The starting design is a 63-residue minibinder with three helices, modelled against a GNAT family N-acetyltransferase from Bacteroidales.

Target sequence: MIRDLQEKDIPRILDIWLDSNLEAHHFISDGFWFKNLPFVETTLPQSEVYVCLFHDSIVGFIGLSDDFIEGLFVASEYRSQGIGKQLLDYVKQEHHTLKLNVYIKNMRAVDFYKRNGFHINTNFIDEQTGENNHEMIWSKRQVL

Starting design: MTFTQDEFAELAGEVWRELKREGRRLRSEQLRVLKAAQDDEEARNEVARAMLRFIREARRRRR

Predicted complex (target, then binder):
């Protein structure tokens, strides 16, 4: 089941956010993620965020700003069960275009987005970390 | 001994990794303490010293 974020979800969402980023981004200082934790905690309630529930537990979430996916995260215990795809499909229903940034060294995430219809548009260096990123884009197919 | 916010955050990351090596994780209560202490200089220094001790002991257990 997918639903809107509720205030009671924040502690669990931050846990997933932190664990996922630290696990996926060993090439970035751990301190970067811990320093950003208060900002994420403050920003999440003001953002377009959807959570996925499995057996009454939150197992993943997706956060957006307009057409930009700020992040898509699945708890490690529940990966490879299609939860990421479910969250993406949910937001694709109401968007003509979706964009995101992903670190190139995060190969699992890059492969995931490619399998889900995203294409690499451009590359750039993330100013805060100095790490190379892909900007990836998905567009709903339709006649212009 | 005093710790900057950056040094504190790096120690927190090292604690997270040592816990993971032991099959453990930071609990929500511990995360709350870390977040609150980061911006309070006195608490930050006290918690940082405890984190350093934990890290040193965890590394000693592996050698």
């Amino acid at each position: 089941m997918i639903r809107d974020l509720q205030e009671k979800d924040i502690p669990r969402i931050l846990d997933i956010w932190l664990d996922s980023n630290l696990e996926a981004h060993h090439f970035i200082s751990d301190g970067f993620w811990f320093k950003n934790l208060p900002f994420v905690e403050t920003t999440l309630p003001q953002s377009e965020v959807y959570v996925c529930l499995f057996h009454d537990s939150i197992v993943g979430f997706i956060g957006l700003s307009d057409d930009f996916i700020e992040g898509l995260f699945v708890a490690s215990e529940y990966r490879s069960q299609g939860i990421g795809k479910q969250l993406l499909d949910y937001v694709k229903q109401e968007h003509h275009t979706l964009k995101l940034n992903v670190y190139i060294k995060n190969m699992r995430a890059v492969d995931f987005y490619k399998r889900n219809g995203f294409h690499i548009n451009t590359n750039f260096i993330d100013e805060q970390t100095g790490e190379n990123n892909h900007e990836m884009i998905w567009s709903k197919r339709q006649v212009l | 001994m005093t710790f900057t916010q950056d040094e504190f955050a790096e120690l927190a990351g090292e604690v997270w990794r040592e816990l993971k090596r032991e099959g453990r994780r930071l609990r929500s209560e511990q995360l709350r303490v870390l977040k609150a202490a980061q911006d309070d200089e006195e608490a930050r220094n006290e918690v940082a010293r405890a984190m350093l001790r934990f890290i040193r002991e965890a590394r000693r257990r592996r050698r």

The binder rests its first helix, the following loop and part of its second helix on a largely helical patch of the target. Binder A9, A12, W16 and L26 supply nonpolar contacts, most of them converging on target F34. Around them, binder D6, R17, K20, R25 and K35 form salt bridges, and binder E10 hydrogen-bonds to target S29.

All structures and binding outcomes here come from computation, not from experimental measurement. Each mutant is compared with the parent, the best design up to that point. Target residues are always marked as such, and all others belong to the binder.

## Mutant 1: W16Y

W16, in the first helix, hydrogen-bonds to target D19 and lies against target D19, L22, E23 and F34. Replacing it with tyrosine is predicted to weaken binding, and the mutant cannot be placed reliably on the target. The smaller ring may cover this patch less well, at least in the starting design, which remains the parent.

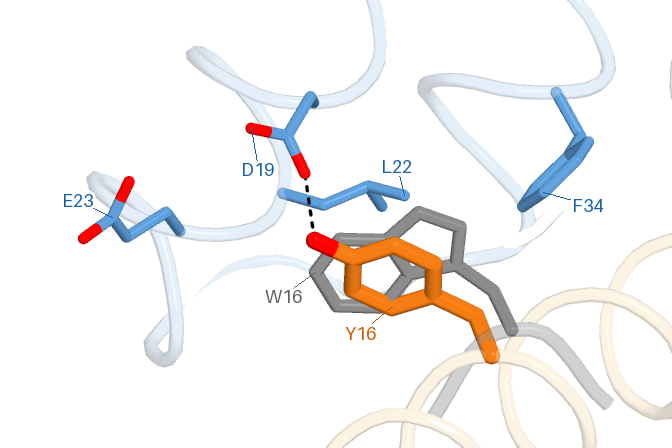
W16Y beside target D19, L22, E23 and F34, with the old side chain in gray, the new one in orange and target residues in blue. Each close-up shows one of several predicted models, with close polar atoms joined by dashes; only those that persist from model to model count as bonds in the text.

## Mutant 2: L26F + S28Q

L26, in the loop, touches target F34, while S28 in the second helix has no lasting contact. With both mutations, predicted affinity increases, and this mutant becomes the parent.

F26 keeps the contact with target F34, and Q28 reaches target P11, lying against it and hydrogen-bonding to its backbone. Elsewhere, K35 settles against target E41 and Q38 gains a hydrogen bond to the backbone of target F34. Aromatic pairing and the longer reach of glutamine are both plausible contributors, but their effects cannot be separated.

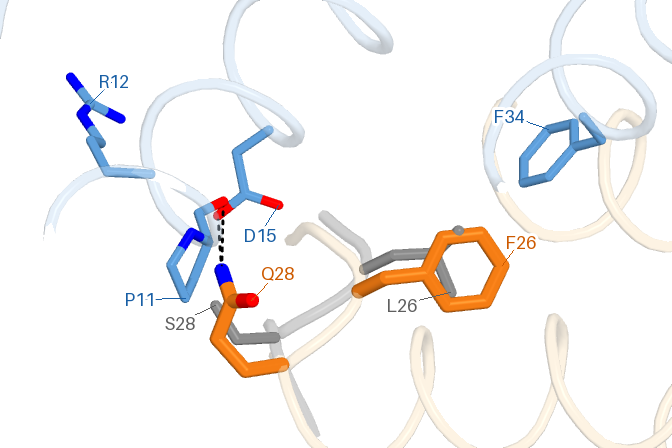
L26F + S28Q with target P11, R12, D15 and F34.

## Mutant 3: A43L + R53A

A43 and R53 sit in the third helix, and neither engages the target. Predicted affinity is essentially unchanged. The new side chains also stay out of the interface, which probably explains the indifference, and the parent is kept.

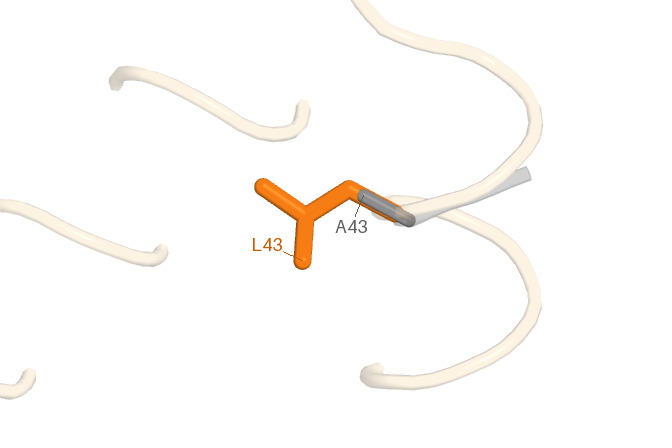
A43L, with no target residue near enough to be drawn.

## Mutant 4: A9Q + E10I

In the first helix, A9 nestles against target G31 and K35, and E10 hydrogen-bonds to target S29. This mutant is predicted to bind far more weakly and is discarded.

No dependable binding mode emerges. Glutamine may be too large for the space that alanine fills, and isoleucine has no side-chain group that can hydrogen-bond. Either or both could be responsible.

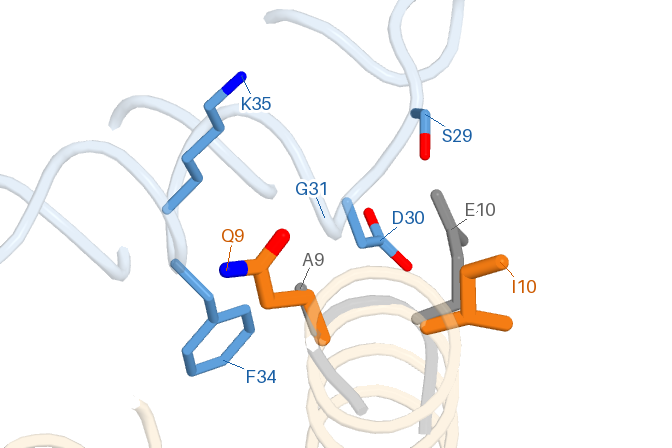
A9Q + E10I with target S29, D30, G31, F34 and K35.

## Mutant 5: K35M

Binder K35, in the second helix, lies along target L37 and E41 and forms a salt bridge with the latter. Methionine here is predicted to strengthen binding greatly, making this the new parent.

M35 keeps both neighbours and adds target P38. The gain comes despite the loss of the salt bridge and of the hydrogen bond from Q28 to target P11. Leucine and proline present a greasy surface, so a flexible, uncharged side chain probably suits it better than one whose charged tip prefers water.

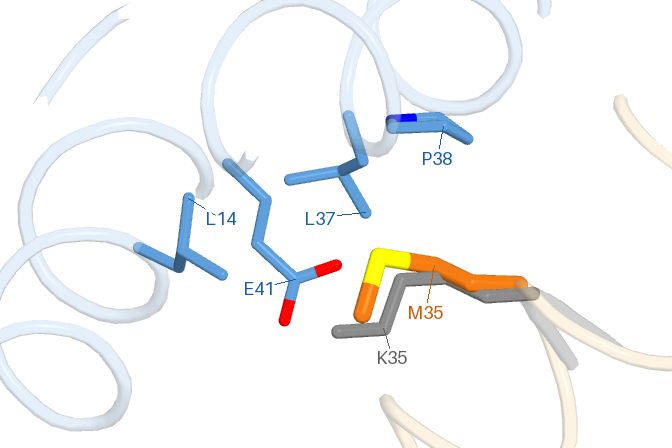
K35M with target L14, L37, P38 and E41.

## Mutant 6: D6K + R17Y

Both original residues form salt bridges from the first helix, D6 with target K35 and R17 with target D30. Predicted affinity decreases sharply, so the parent stands.

The model finds no convincing placement for this mutant. Lysine would bring a positive charge toward target K35, and tyrosine cannot balance the charge of target D30. Both changes look unfavorable, though this pair does not reveal their shares.

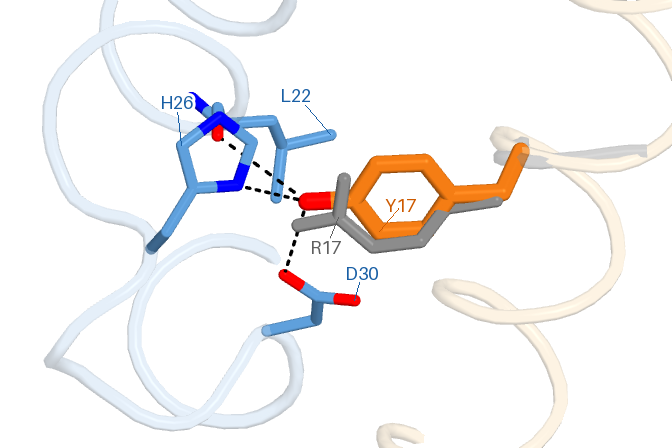
R17Y with target L22, H26 and D30.

## Mutant 7: E10Q

In the current parent, E10 hydrogen-bonds to target S29 and to the backbone of target G31. The swap to glutamine is predicted to weaken binding and is not kept.

Q10 holds on to target S29 but lets go of target G31, and K20 no longer lies against target E23. Since the two side chains are nearly the same size, the difference likely comes from the carboxylate, which accepts hydrogen bonds through both oxygens.

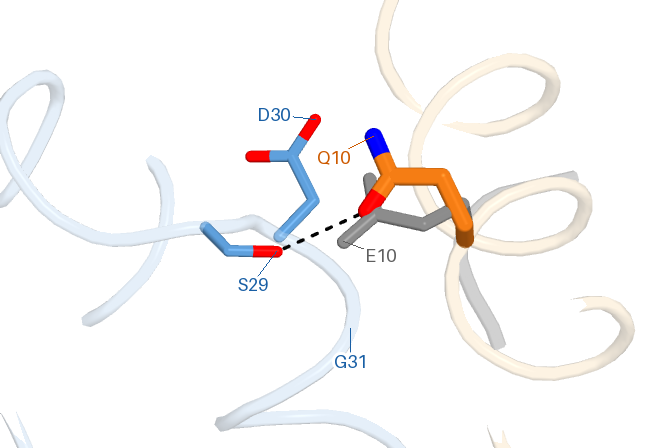
E10Q with target S29, D30 and G31.

## Mutant 8: M35R

M35 covers target L37, P38 and E41. With arginine in its place, the binder is predicted to bind much more weakly, and methionine stays.

R35 restores a salt bridge to target E41 and touches target L14 and L37, but gives up target P38. Q38 picks up that proline, while E10 loses its bond to target G31. Lysine and arginine both pair with target E41 and both trail methionine, suggesting that nonpolar fit matters more here than charge pairing.

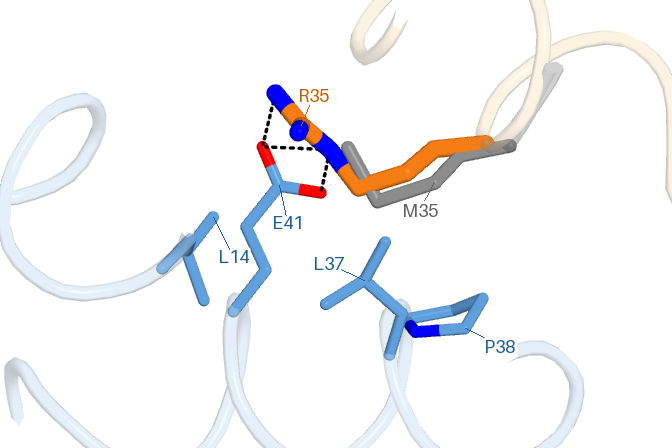
M35R with target L14, L37, P38 and E41.

## Mutant 9: E10K + K20P

E10 bonds to target S29 and G31, and K20 lies against target E23 in a salt bridge. Together these mutations decrease predicted affinity, and neither is carried forward.

K10 only grazes target D30 and G31, and P20 has no persistent partner. The binder shifts: F8 and A9 meet target F34, while W16 leaves it and trades its hydrogen bond from target D19 to target D15. R25 also moves away from target R12. Losing polar anchors may allow this slide, and proline could additionally disturb the first helix.

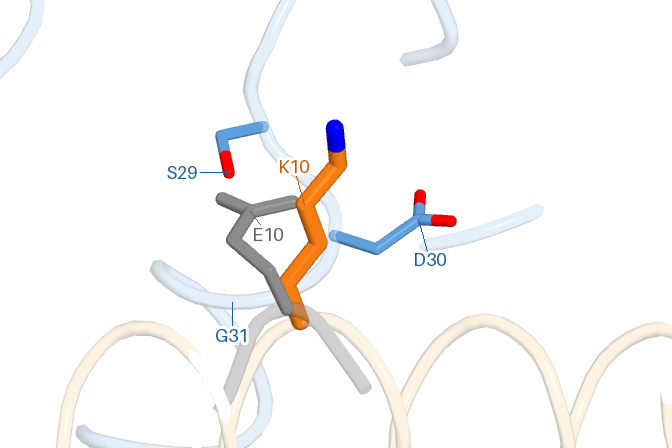
E10K with target S29, D30 and G31.

## Mutant 10: R25Y + F26Y

In the loop, R25 forms salt bridges with target D15, D19 and E77, despite the like charge of target R12 nearby. F26 touches target F34. The double tyrosine mutant is predicted to bind far more weakly and is set aside.

Y25 merely rests on target D19, Y26 still meets target F34, and K20 loses its close fit against target E23. Leaving the acidic cluster without its positive partner is the likeliest cause, although the added hydroxyl at position 26 may contribute.

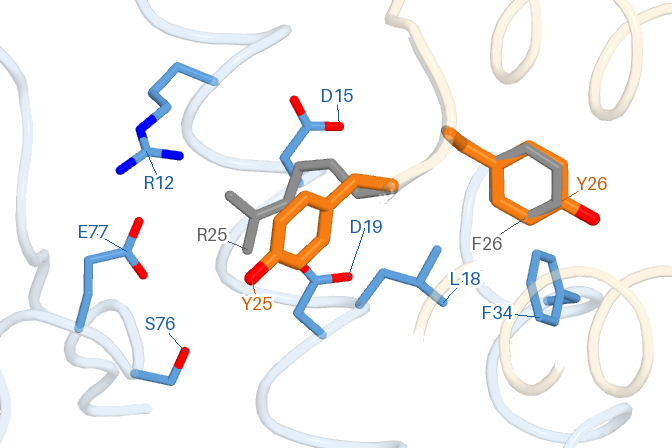
R25Y + F26Y with target R12, D15, L18, D19, F34, S76 and E77.

## Mutant 11: R17M + Q28D

R17 pairs with target D30, and Q28 leans on target P11. Predicted affinity decreases steeply, leaving the parent in place.

The mutant's position on the target is too uncertain to read contacts from. Methionine retains much of arginine's length but none of its charge, and aspartate would put a short, negative side chain near target D15. Either could account for the loss.

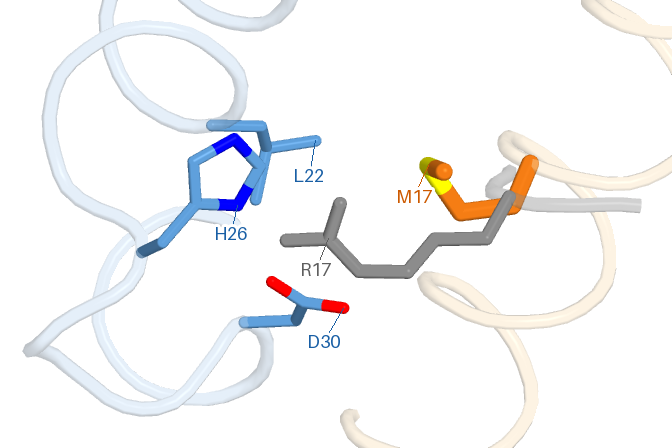
R17M with target L22, H26 and D30.

## Mutant 12: L34I + R63Q

L34, in the second helix, only brushes target F34, and R63 at the C-terminus has no stable contact. The pair is predicted to strengthen binding, and both mutations pass into the new parent.

I34 still only brushes target F34 and Q63 remains free, but L31 now meets target L18. The branched isoleucine might adjust how the helix sits. The contacts offer no direct explanation, however, and neither mutation can be credited alone.

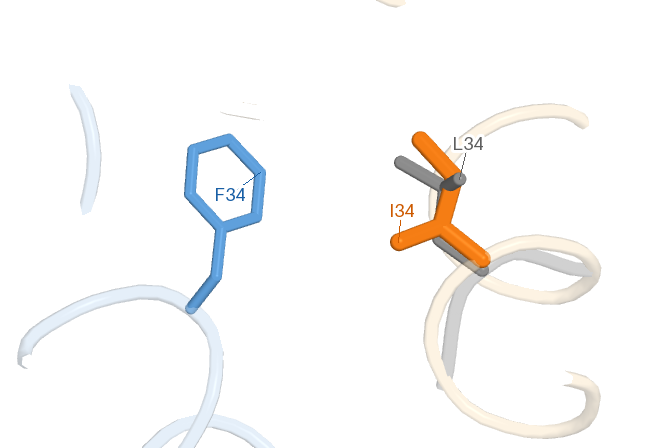
L34I with target F34.

## Mutant 13: R32Q + E46R

Neither R32 in the second helix nor E46 in the third holds a contact with the target. The mutant is predicted to bind about as tightly as the parent, which is retained.

Q32 gains a hydrogen bond to target E41, while R46 stays clear of the interface. A hydrogen bond at an exposed edge may do little more than replace one with water.

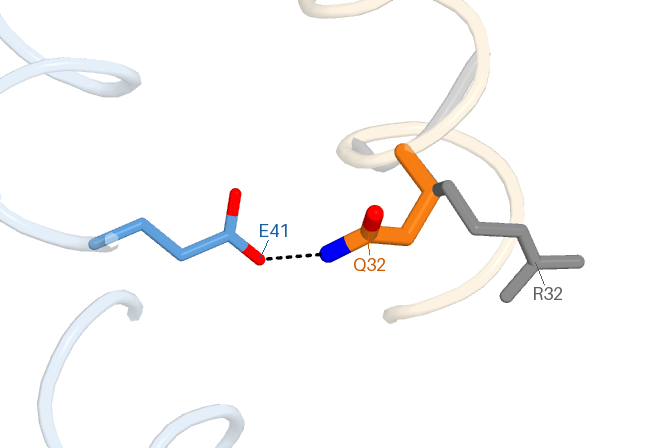
R32Q with target E41.

## Mutant 14: R17F

R17 forms its salt bridge with target D30 and also hydrogen-bonds to the backbone of target L22. Phenylalanine is predicted to weaken binding severely and is rejected.

F17 finds no steady partner on the target. This single mutation shows that position 17 matters in its own right. It also fits the earlier pairs containing tyrosine or methionine there, since none of these side chains can supply arginine's positive charge.

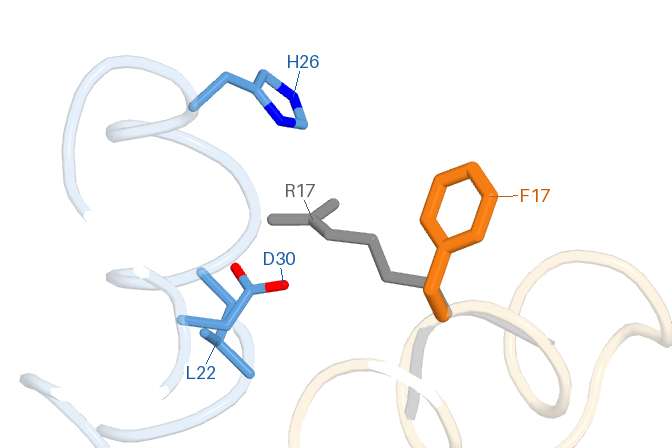
R17F with target L22, H26 and D30.

## Mutant 15: W16Y + A43L

W16 still hydrogen-bonds to target D19 and spans target D19, L22, E23 and F34, while A43 lies outside the interface. Predicted affinity barely changes, so the parent is unaltered.

Y16 preserves the hydrogen bond and the contacts with target L22 and F34, and L43 touches nothing on the target. I34 closes in on target F34, while E10 loses its bond to target G31. W16Y alone lowered predicted affinity in the starting design, so the improved interface may now tolerate the smaller ring, though a role for A43L is not excluded.

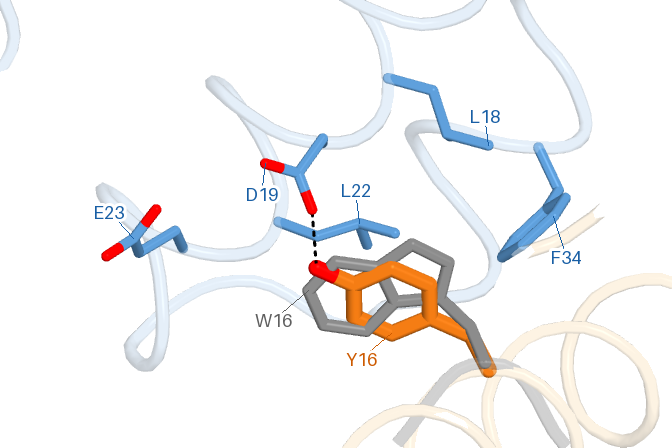
W16Y with target L18, D19, L22, E23 and F34.

## Mutant 16: L31N + I34L

L31 sits against target L18, and I34 is at the fringe of target F34. These mutations bring a large decrease in predicted affinity and are dropped.

The model no longer settles on a trustworthy complex. Earlier parents docked with leucine at position 34, so suspicion falls mainly on the polar asparagine facing a nonpolar surface. The reversion may still account for part of the loss.

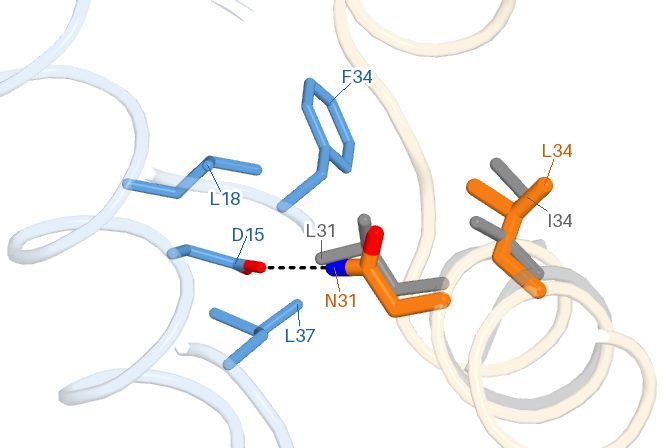
L31N + I34L with target D15, L18, F34 and L37.

## Mutant 17: A12V + K20R

A12 fits against target F34, and K20 lies along target E23 in a salt bridge. The mutant is predicted to bind more weakly, and the parent stays.

V12 still touches target F34, and R20 bridges to target D19 as well as E23. F8 and A9 gain contact with target F34, and L31 with target L37. However, W16 and F26 both lose target F34, and R17 loses its bond to target L22. The bulkier valine may crowd out the aromatic side chains, although R20 could also drive the rearrangement.

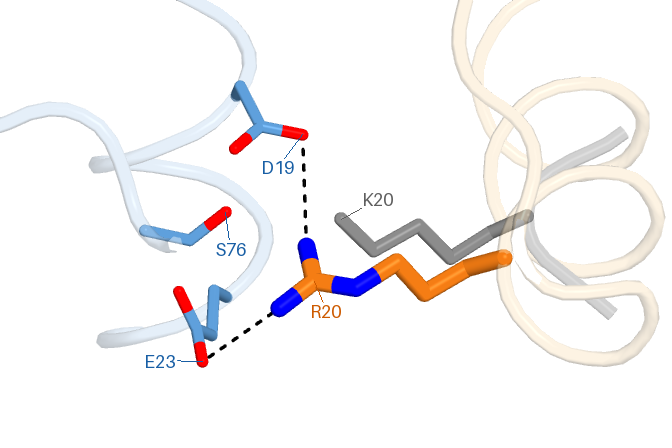
K20R with target D19, E23 and S76.

## The final design and what the target wants

The best design overall is mutant 12, which carries L26F + S28Q + L34I + K35M + R63Q. It is predicted to bind far more tightly than the starting design, with a confidently modelled interface.

Final design: MTFTQDEFAELAGEVWRELKREGRRFRQEQLRVIMAAQDDEEARNEVARAMLRFIREARRRRQ

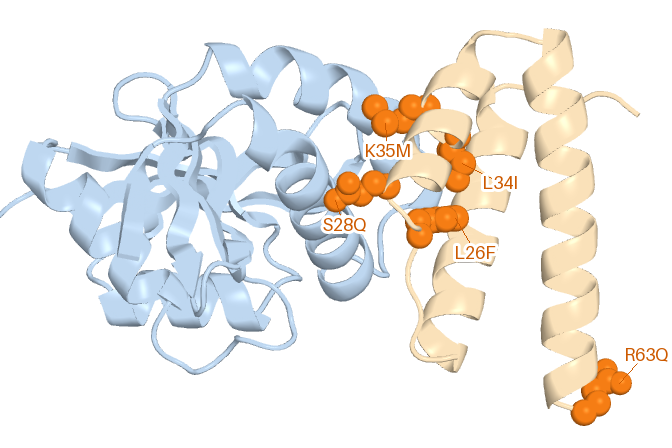
The final complex, with the target in pale blue, the binder in pale orange and the side chains that differ from the start as orange spheres.

The predictions favor a nonpolar centre built around target F34, with aromatic side chains at binder positions 16 and 26. Tryptophan is the safer choice at 16, although tyrosine is tolerated in one later mutant. Leucine at 31 covers target L18, and methionine at 35 covers target L37 and P38, giving the clearest gain from a single mutation. Small residues at 9 and 12, Q28 and I34 also appear preferred, but that evidence comes only from paired mutations.

Around this centre, the predictions favor arginine at 17 for target D30 and glutamate at 10 for target S29 and G31. Paired mutations also support keeping R25 for target D15, D19 and E77, D6 for target K35, and K20 for target E23. The changes to avoid are removing or reversing these charges, putting a positive charge at 35 or a polar group at 31, and adding bulk at 9 or 12. The third-helix changes tried make little apparent difference, and an extra salt bridge or hydrogen bond does not by itself raise predicted affinity.